Q: What are the two partners, and how does the starting design sit on its target?

A: The target is a bacterial YCII-related domain-containing protein, and the binder is a nanobody. Both the structures and the direction of every change in binding come from computer prediction, and no measurement has confirmed them. Each chain is numbered straight through from its first residue.

Target sequence: MKKQFVVFYFMKKEPEKIQKVVPSHVEYWKKRNLKKYMGGPFSDRSGGLITFEAENIEGATKIIMNDPFALENLIGNKWIKEWIVEHK

Starting nanobody: EVQLVESGGGLVQPGGSLRLSCAASDYLSNDWYIGWYRQAPGKGREFVAAIVGEDNTDYADSVKGRFTISRDNSKNTVYLQMNSLRAEDTAVYYCAAVNVYNINKDYWGQGTQVTVSS

In the modelled complex, the nanobody covers helical residues of the target from Ile57 to Glu72 and a strand from Gly76 to Ile80. In CDR1, Tyr33 lies over the target's Thr61, Lys62 and Met65. In CDR2, Val52 touches Glu58, Asn56 hydrogen-bonds to Lys62, and Asp58 rests against Lys62. CDR3 does the most: Val98 meets Met65, Val100 meets Ile57 and Thr61, and Tyr101 meets Ile57. Further along, Ile103 and Asn104 line up with the strand around Lys78, where Asp106 forms a salt bridge. Framework residues Tyr37, Arg45 and Phe47 add contacts near Met65, Asn66 and Leu71. This design is the first baseline.

Q: The first step is a CDR3 mutation, Val100 to Leu, giving a slightly larger greasy side chain. Does it help?

A: No, it is disfavored by the calculation, and the baseline stays. Val100 touches the target's Ile57 and Thr61; Leu100 touches both and adds Glu58. Elsewhere, Tyr37 loses its hydrogen bond to the backbone of Met65. Leucine branches further from the backbone than valine, so its shape may suit this spot less well.

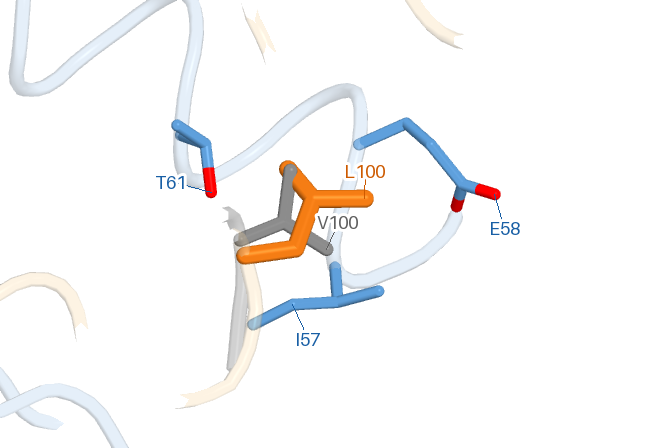
Close-up of Val100 to Leu, old side chain gray and new one orange, with the target's Ile57, Glu58 and Thr61 in blue. These views use one predicted model apiece and draw its polar contacts as dashes; the text goes by what most predictions agree on, which may be fewer bonds.

Q: What if two positions change together, Asp58 to Trp in CDR2 and Ile103 to Met in CDR3?

A: The pair is expected to be a much weaker binder, so neither mutation is kept. Asp58 sits against the target's Lys62, and Trp58 covers Lys62 and Glu58. Met103 keeps its backbone hydrogen bond to Lys78 but gives up Trp79 for Thr61. Hydrogen bonds from Arg45, Asn56 and Asn104 also disappear. Losing a negative charge beside Lys62 may hurt, though this step can't separate the two mutations.

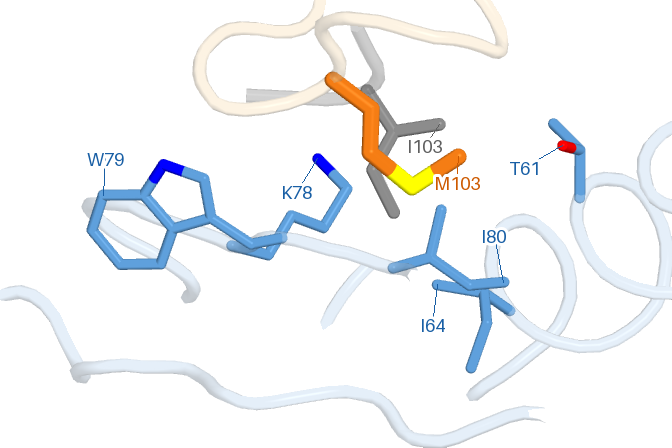
Close-up of Ile103 to Met, with the target's Thr61, Ile64, Lys78, Trp79 and Ile80.

Q: Next comes Val98 to Pro, near the start of CDR3. Can the loop take it?

A: The calculation disfavors it strongly, and the baseline is unchanged. Val98 rests on the target's Met65, whereas Pro98 can't be placed reliably in the model. Proline is rigid and has no backbone N–H to offer, so it may disturb the loop, but with its position uncertain that remains a guess.

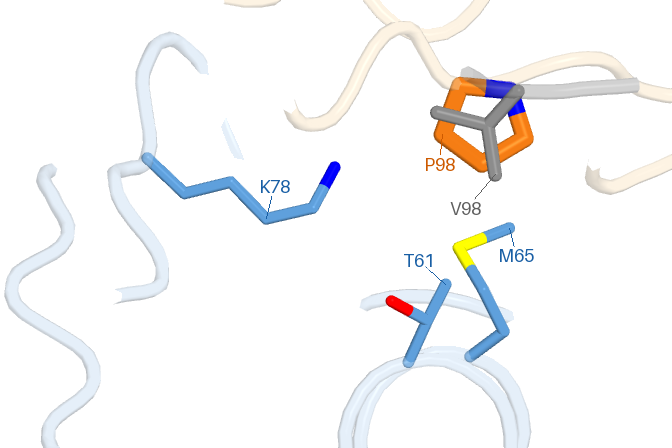
Close-up of Val98 to Pro, with the target's Thr61, Met65 and Lys78.

Q: Suppose Tyr101 becomes Phe, losing a hydroxyl, while Asp106 becomes Ala, losing a charge?

A: Together they are expected to bind far more weakly, and the baseline holds. Phe101 still lies on the target's Ile57, much as Tyr101 does. Asp106 forms a salt bridge with Lys78, while Ala106 only touches Met65; Asn104 also loses Trp79. The missing charge opposite Lys78 is a plausible cause, but the Tyr101 mutation can't be cleared.

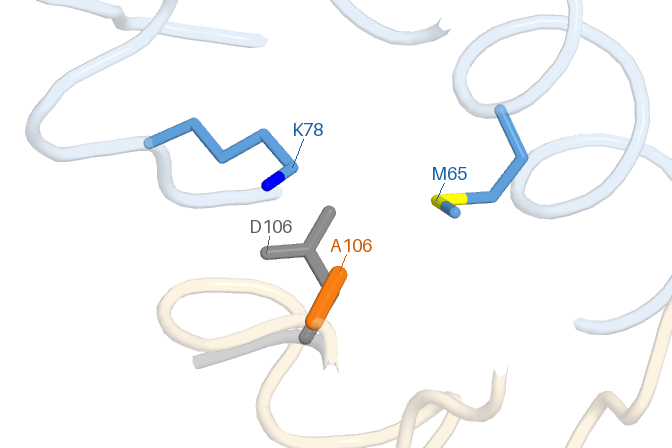
Close-up of Asp106 to Ala, with the target's Met65 and Lys78.

Q: Now Asn56 to Arg in CDR2 is paired with Asp106 to Glu in CDR3. Is that better?

A: It is predicted to be worse than the baseline, which stays. Asn56 gives up its hydrogen bond to the target's Lys62, and Arg56 forms a salt bridge with Glu58 instead. Glu106 keeps the salt bridge with Lys78 and also reaches Met65. Against these gains, Tyr37, Arg45 and Asn104 each lose a hydrogen bond. Those losses may outweigh the new charge pairing, but the step doesn't show which mutation is responsible.

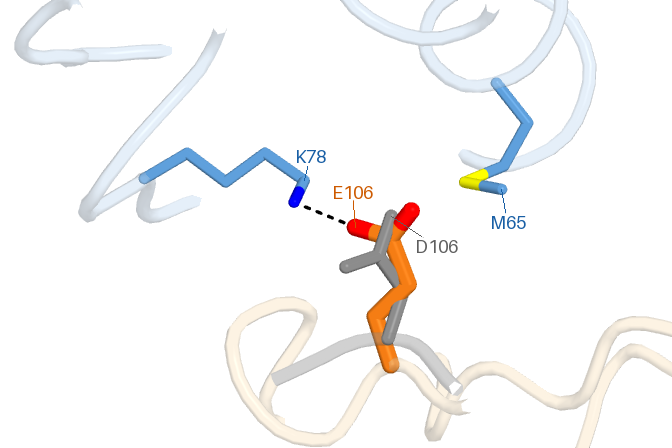
Close-up of Asp106 to Glu, with the target's Met65 and Lys78.

Q: And Asn56 to Tyr alone, an aromatic ring in place of a small amide?

A: The calculation disfavors this one too, so Asn56 remains. Its hydrogen bond to the target's Lys62 is replaced by contact between Tyr56 and Glu58 and Gly59. Asp58 gains a salt bridge with Lys62, while Tyr37 loses its bond to the backbone of Met65. The larger surface apparently doesn't make up for the lost polar contacts.

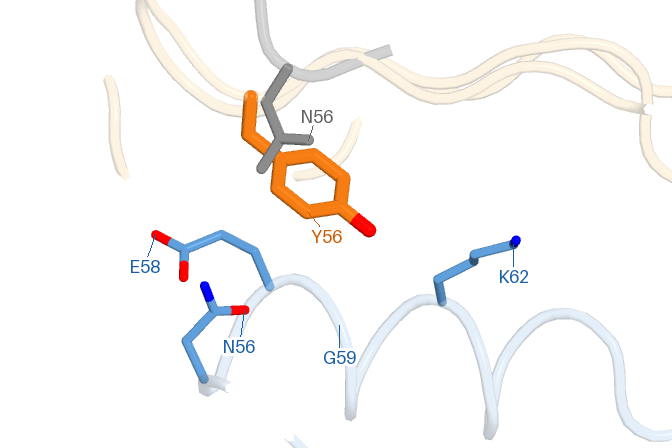
Close-up of Asn56 to Tyr, with the target's Asn56, Glu58, Gly59 and Lys62.

Q: Thr57 to Asp puts a negative charge next door in CDR2. Does it matter?

A: Hardly: predicted binding is about the same, and the mutation isn't carried forward. Both Thr57 and Asp57 have only a faint contact with the target's Lys62. With so little touching, this position probably has little influence, even with a charge added.

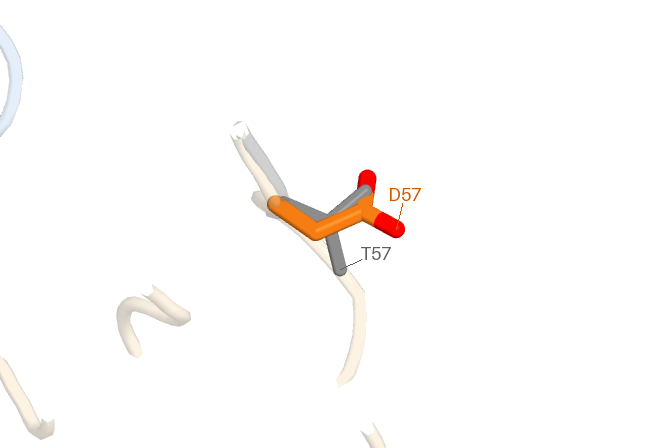
Close-up of Thr57 to Asp, where no target residue is close enough to be drawn.

Q: What about two phenylalanines side by side in CDR3, Val100 to Phe and Tyr101 to Phe?

A: That design is expected to be a far weaker binder, and the baseline stands. Phe100 touches the target's Ile57, Glu58 and Thr61, more than Val100 does. Phe101, however, no longer holds a steady contact, whereas Tyr101 rests on Ile57. The bulky ring at 100 may crowd its neighbor, but the pair has to be judged as a whole.

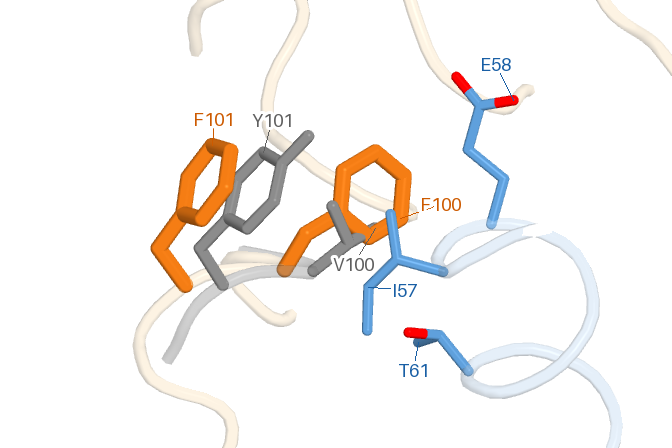
Close-up of Val100 to Phe and Tyr101 to Phe, with the target's Ile57, Glu58 and Thr61.

Q: Then a gentler mutation at the same place, Val100 to Ile. How does it do?

A: It comes out level with the baseline in the calculation, so Val100 stays for now. Ile100 adds the target's Glu58 to Ile57 and Thr61. Asp106 gains Met65 and Trp108 gains Leu71, while Asn104 loses a hydrogen bond to the backbone of Lys78. Isoleucine branches next to the backbone as valine does, which may be why it is tolerated.

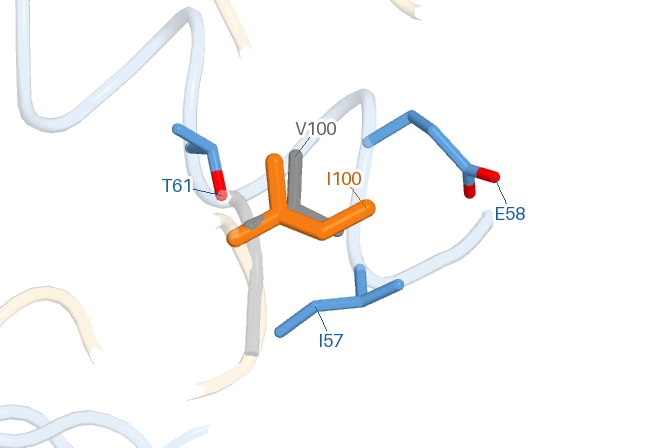
Close-up of Val100 to Ile, with the target's Ile57, Glu58 and Thr61.

Q: Val100 to Ile returns, this time with Val52 to Ile in CDR2. Does the company change anything?

A: Yes, the pair is favored by the calculation, and both isoleucines enter the new baseline. Val52 touches the target's Glu58; Ile52 touches Glu58 and Lys62. Ile100 again covers Ile57, Glu58 and Thr61. Trp108 gains Leu71, while Asn104 loses contact with Asn77. Since Val100 to Ile alone makes little difference, the extra reach of Ile52 probably matters, although it isn't tested alone.

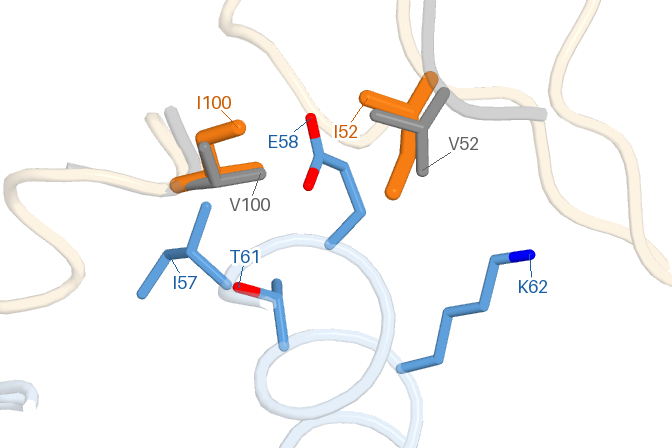
Close-up of Val100 to Ile and Val52 to Ile, with the target's Ile57, Glu58, Thr61 and Lys62.

Q: From this baseline, Asn104 becomes Thr and Asp106 becomes Trp. Can a big ring serve at 106?

A: The combination is expected to bind far less well, so both original residues stay. Trp106 spreads over the target's Ile64, Met65, Ala70, Ile75 and Lys78, but the salt bridge of Asp106 with Lys78 is gone. Asn104 pairs backbone to backbone with Lys78 and touches Trp79; Thr104 has only a weak brush with Lys78. Broad contact evidently doesn't compensate for these losses, whose shares can't be separated.

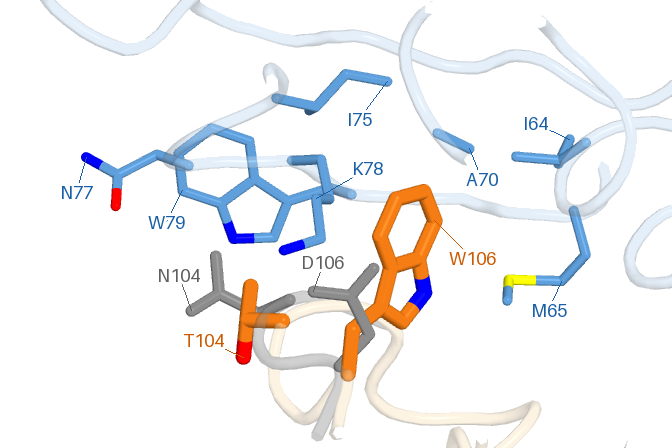
Close-up of Asp106 to Trp and Asn104 to Thr, with the target's Ile64, Met65, Ala70, Ile75, Asn77, Lys78 and Trp79.

Q: Ile100 to Leu keeps the size and greasiness but moves the branch. Is the difference noticeable?

A: It is: leucine is predicted to be the weaker choice, and Ile100 stays. Both residues touch the target's Ile57, Glu58 and Thr61, so the listed contacts don't explain the result. Side-chain shape is the likeliest difference.

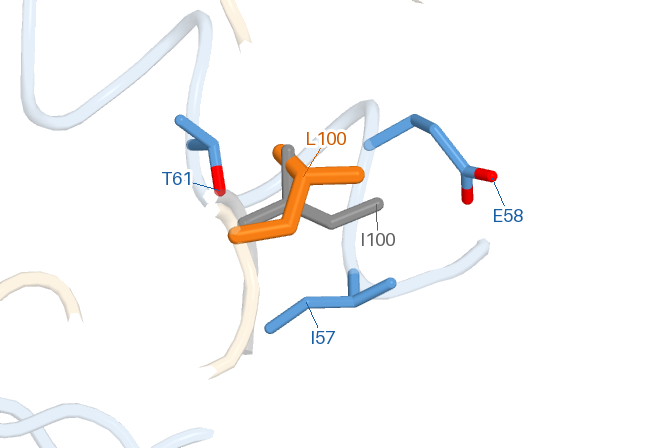
Close-up of Ile100 to Leu, with the target's Ile57, Glu58 and Thr61.

Q: Now Tyr33 to Glu in CDR1 is joined by Asn104 to Gln in CDR3. What happens?

A: This pair is strongly disfavored by the calculation, and the baseline doesn't move. Tyr33 lies firmly over the target's Thr61, Lys62 and Met65, while Glu33 keeps only a light hold on them. Gln104 keeps its backbone pairing with Lys78 and gains hydrogen bonds to Asn77 and Trp79. The weakened CDR1 contact is the more likely source of trouble, but no single mutation is isolated here.

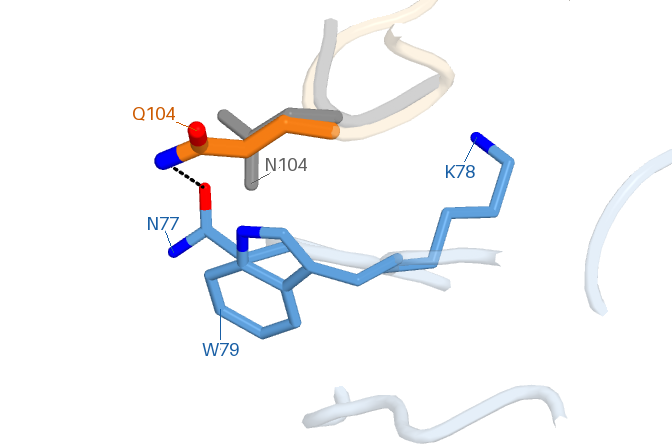
Close-up of Asn104 to Gln, with the target's Asn77, Lys78 and Trp79.

Q: Val98 to Pro comes back, alongside Thr57 to Ile. Does the newer baseline accept it?

A: No, it is again expected to be a much weaker binder, and neither mutation is kept. Val98 rests on the target's Met65 and Thr57 is only loosely near Lys62; neither replacement has a dependable modelled position. The result agrees with the earlier proline step, but the contacts can't say what Ile57 of the binder contributes.

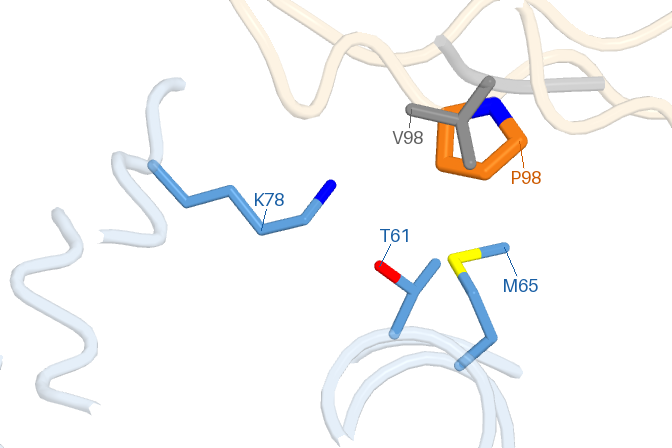
Close-up of Val98 to Pro, with the target's Thr61, Met65 and Lys78.

Q: How much does the ring of Tyr33 matter if Tyr33 to Ser is the only mutation?

A: A great deal, by this prediction: serine is far worse, and Tyr33 stays. Tyr33 covers the target's Thr61, Lys62 and Met65, while Ser33 makes no lasting contact. Hydrogen bonds from Tyr37 and Asn56 are lost as well, though Ile100 gains one from its backbone to Thr61. Serine is probably too small to fill the space.

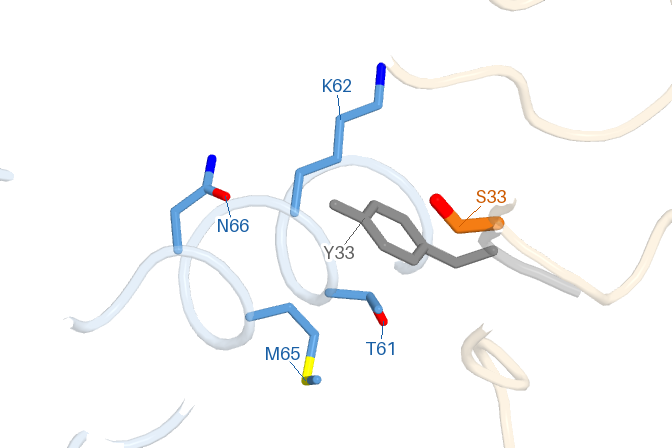
Close-up of Tyr33 to Ser, with the target's Thr61, Lys62, Met65 and Asn66.

Q: Could a long side chain do the job instead, with Tyr33 to Arg and Asp106 to Glu together?

A: The calculation disfavors the pair, though less severely than serine at 33, and the baseline remains. Arg33 touches only the target's Lys62, a like charge, and gives up Thr61 and Met65. Glu106 keeps the salt bridge with Lys78 and adds Met65. Arginine's poor match to Lys62 may explain the loss, but Glu106 can't be ruled out.

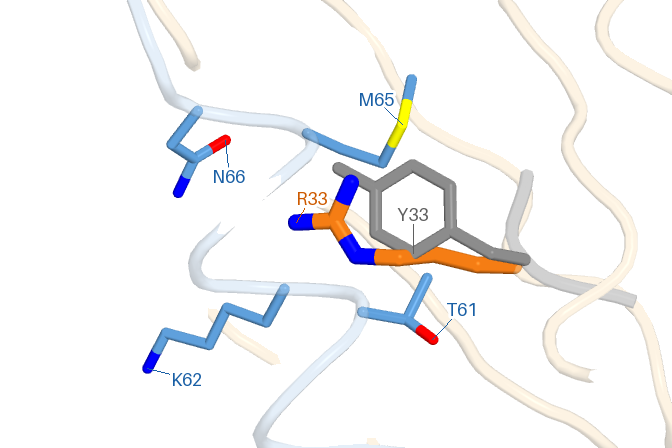
Close-up of Tyr33 to Arg, with the target's Thr61, Lys62, Met65 and Asn66.

Q: Asp58 to Tyr, on its own, puts a ring beside Lys62. Is that a fair trade for the charge?

A: Not according to the prediction, which makes it a far weaker binder, so Asp58 stays. Tyr58 still touches the target's Lys62, but Ile52 loses its contact with that lysine and Asn56 its hydrogen bond. An acidic side chain suits a lysine, and the neutral ring probably gives that up.

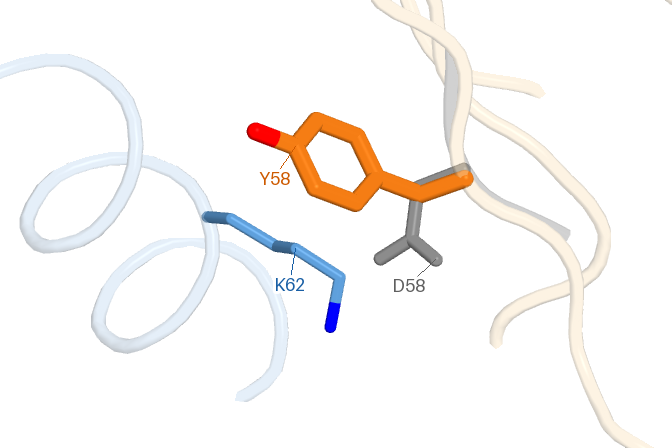
Close-up of Asp58 to Tyr, with the target's Lys62.

Q: What if Ile52 to His makes this CDR2 position polar?

A: It is heavily disfavored, and Ile52 remains in the baseline. Ile52 touches the target's Glu58 and Lys62; His52 hydrogen-bonds to Glu58 but no longer reaches Lys62. Tyr37 and Asn56 lose hydrogen bonds, and Tyr101 loses Ile57. One new polar contact seems a poor substitute for the greasy side chain.

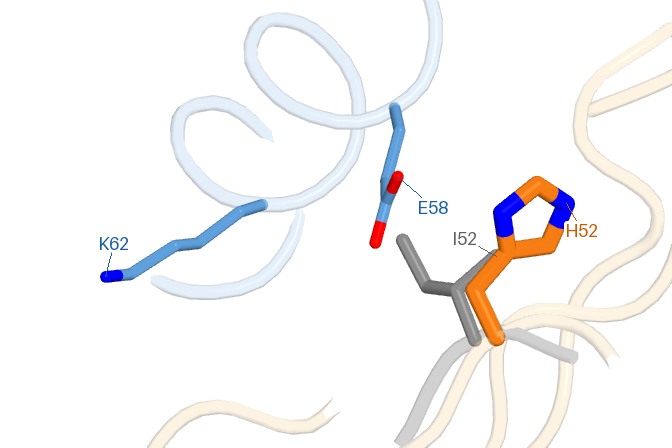
Close-up of Ile52 to His, with the target's Glu58 and Lys62.

Q: Asn104 to Arg is a single mutation in CDR3, beside the target's strand. Does the longer, charged side chain fit?

A: It does: it is expected to be a stronger binder, and Arg104 joins the two isoleucines in the baseline. Asn104 pairs backbone to backbone with the target's Lys78 and touches Trp79. Arg104 keeps both and adds contact and a hydrogen bond to Asn77, which Lys105 of the binder also hydrogen-bonds. Arginine's greater length plausibly helps it reach Asn77.

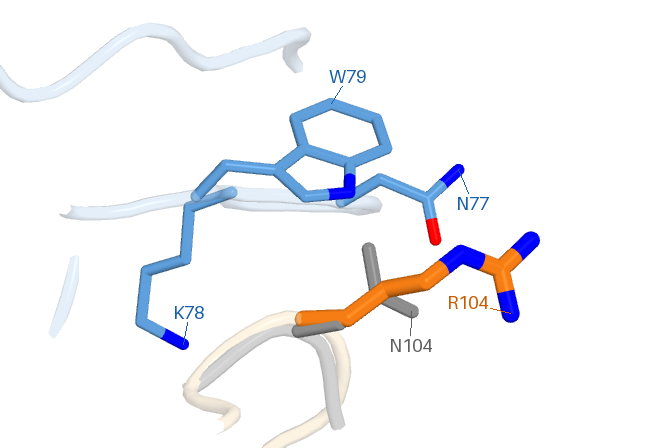
Close-up of Asn104 to Arg, with the target's Asn77, Lys78 and Trp79.

Q: Which design finishes as the overall best?

A: The one carrying Val52 to Ile, Val100 to Ile and Asn104 to Arg, predicted to bind better than the start.

Final nanobody: EVQLVESGGGLVQPGGSLRLSCAASDYLSNDWYIGWYRQAPGKGREFVAAIIGEDNTDYADSVKGRFTISRDNSKNTVYLQMNSLRAEDTAVYYCAAVNIYNIRKDYWGQGTQVTVSS

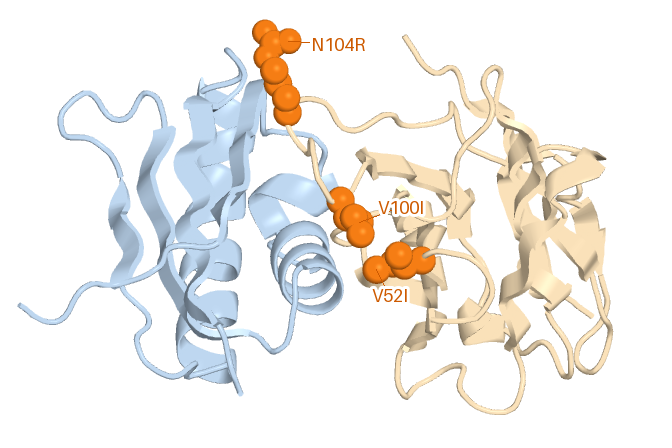
The whole final complex, target pale blue and binder pale orange, with the side chains that differ from the start as orange spheres.

Q: So what does this target want from a binder?

A: The predictions favor a greasy patch over the helical residues, framed by well-placed polar and charged groups. At 33, they favor tyrosine over the target's Thr61, Lys62 and Met65; serine is clearly poor, and glutamate and arginine also fare badly, each with a partner mutation. At 52, isoleucine looks better than histidine. At 100, valine or isoleucine is favored over leucine, and phenylalanine fails in a pair. More contact there isn't enough; shape seems to count.

Around Lys62, the predictions favor keeping Asp58 and Asn56. Tyrosine is disfavored at either position, and the other replacements also lose, though in pairs. Thr57 appears to matter little, at least when it becomes aspartate. Val98 should stay clear of proline.

Along the strand, arginine at 104 is favored, reaching Asn77 while keeping the backbone pairing with Lys78. Aspartate at 106 is the safest choice opposite Lys78: alanine, tryptophan and glutamate all appear in losing designs, but never alone, so their own effects stay open. The same caution covers Tyr101 and Ile103, best left as they are until tested singly.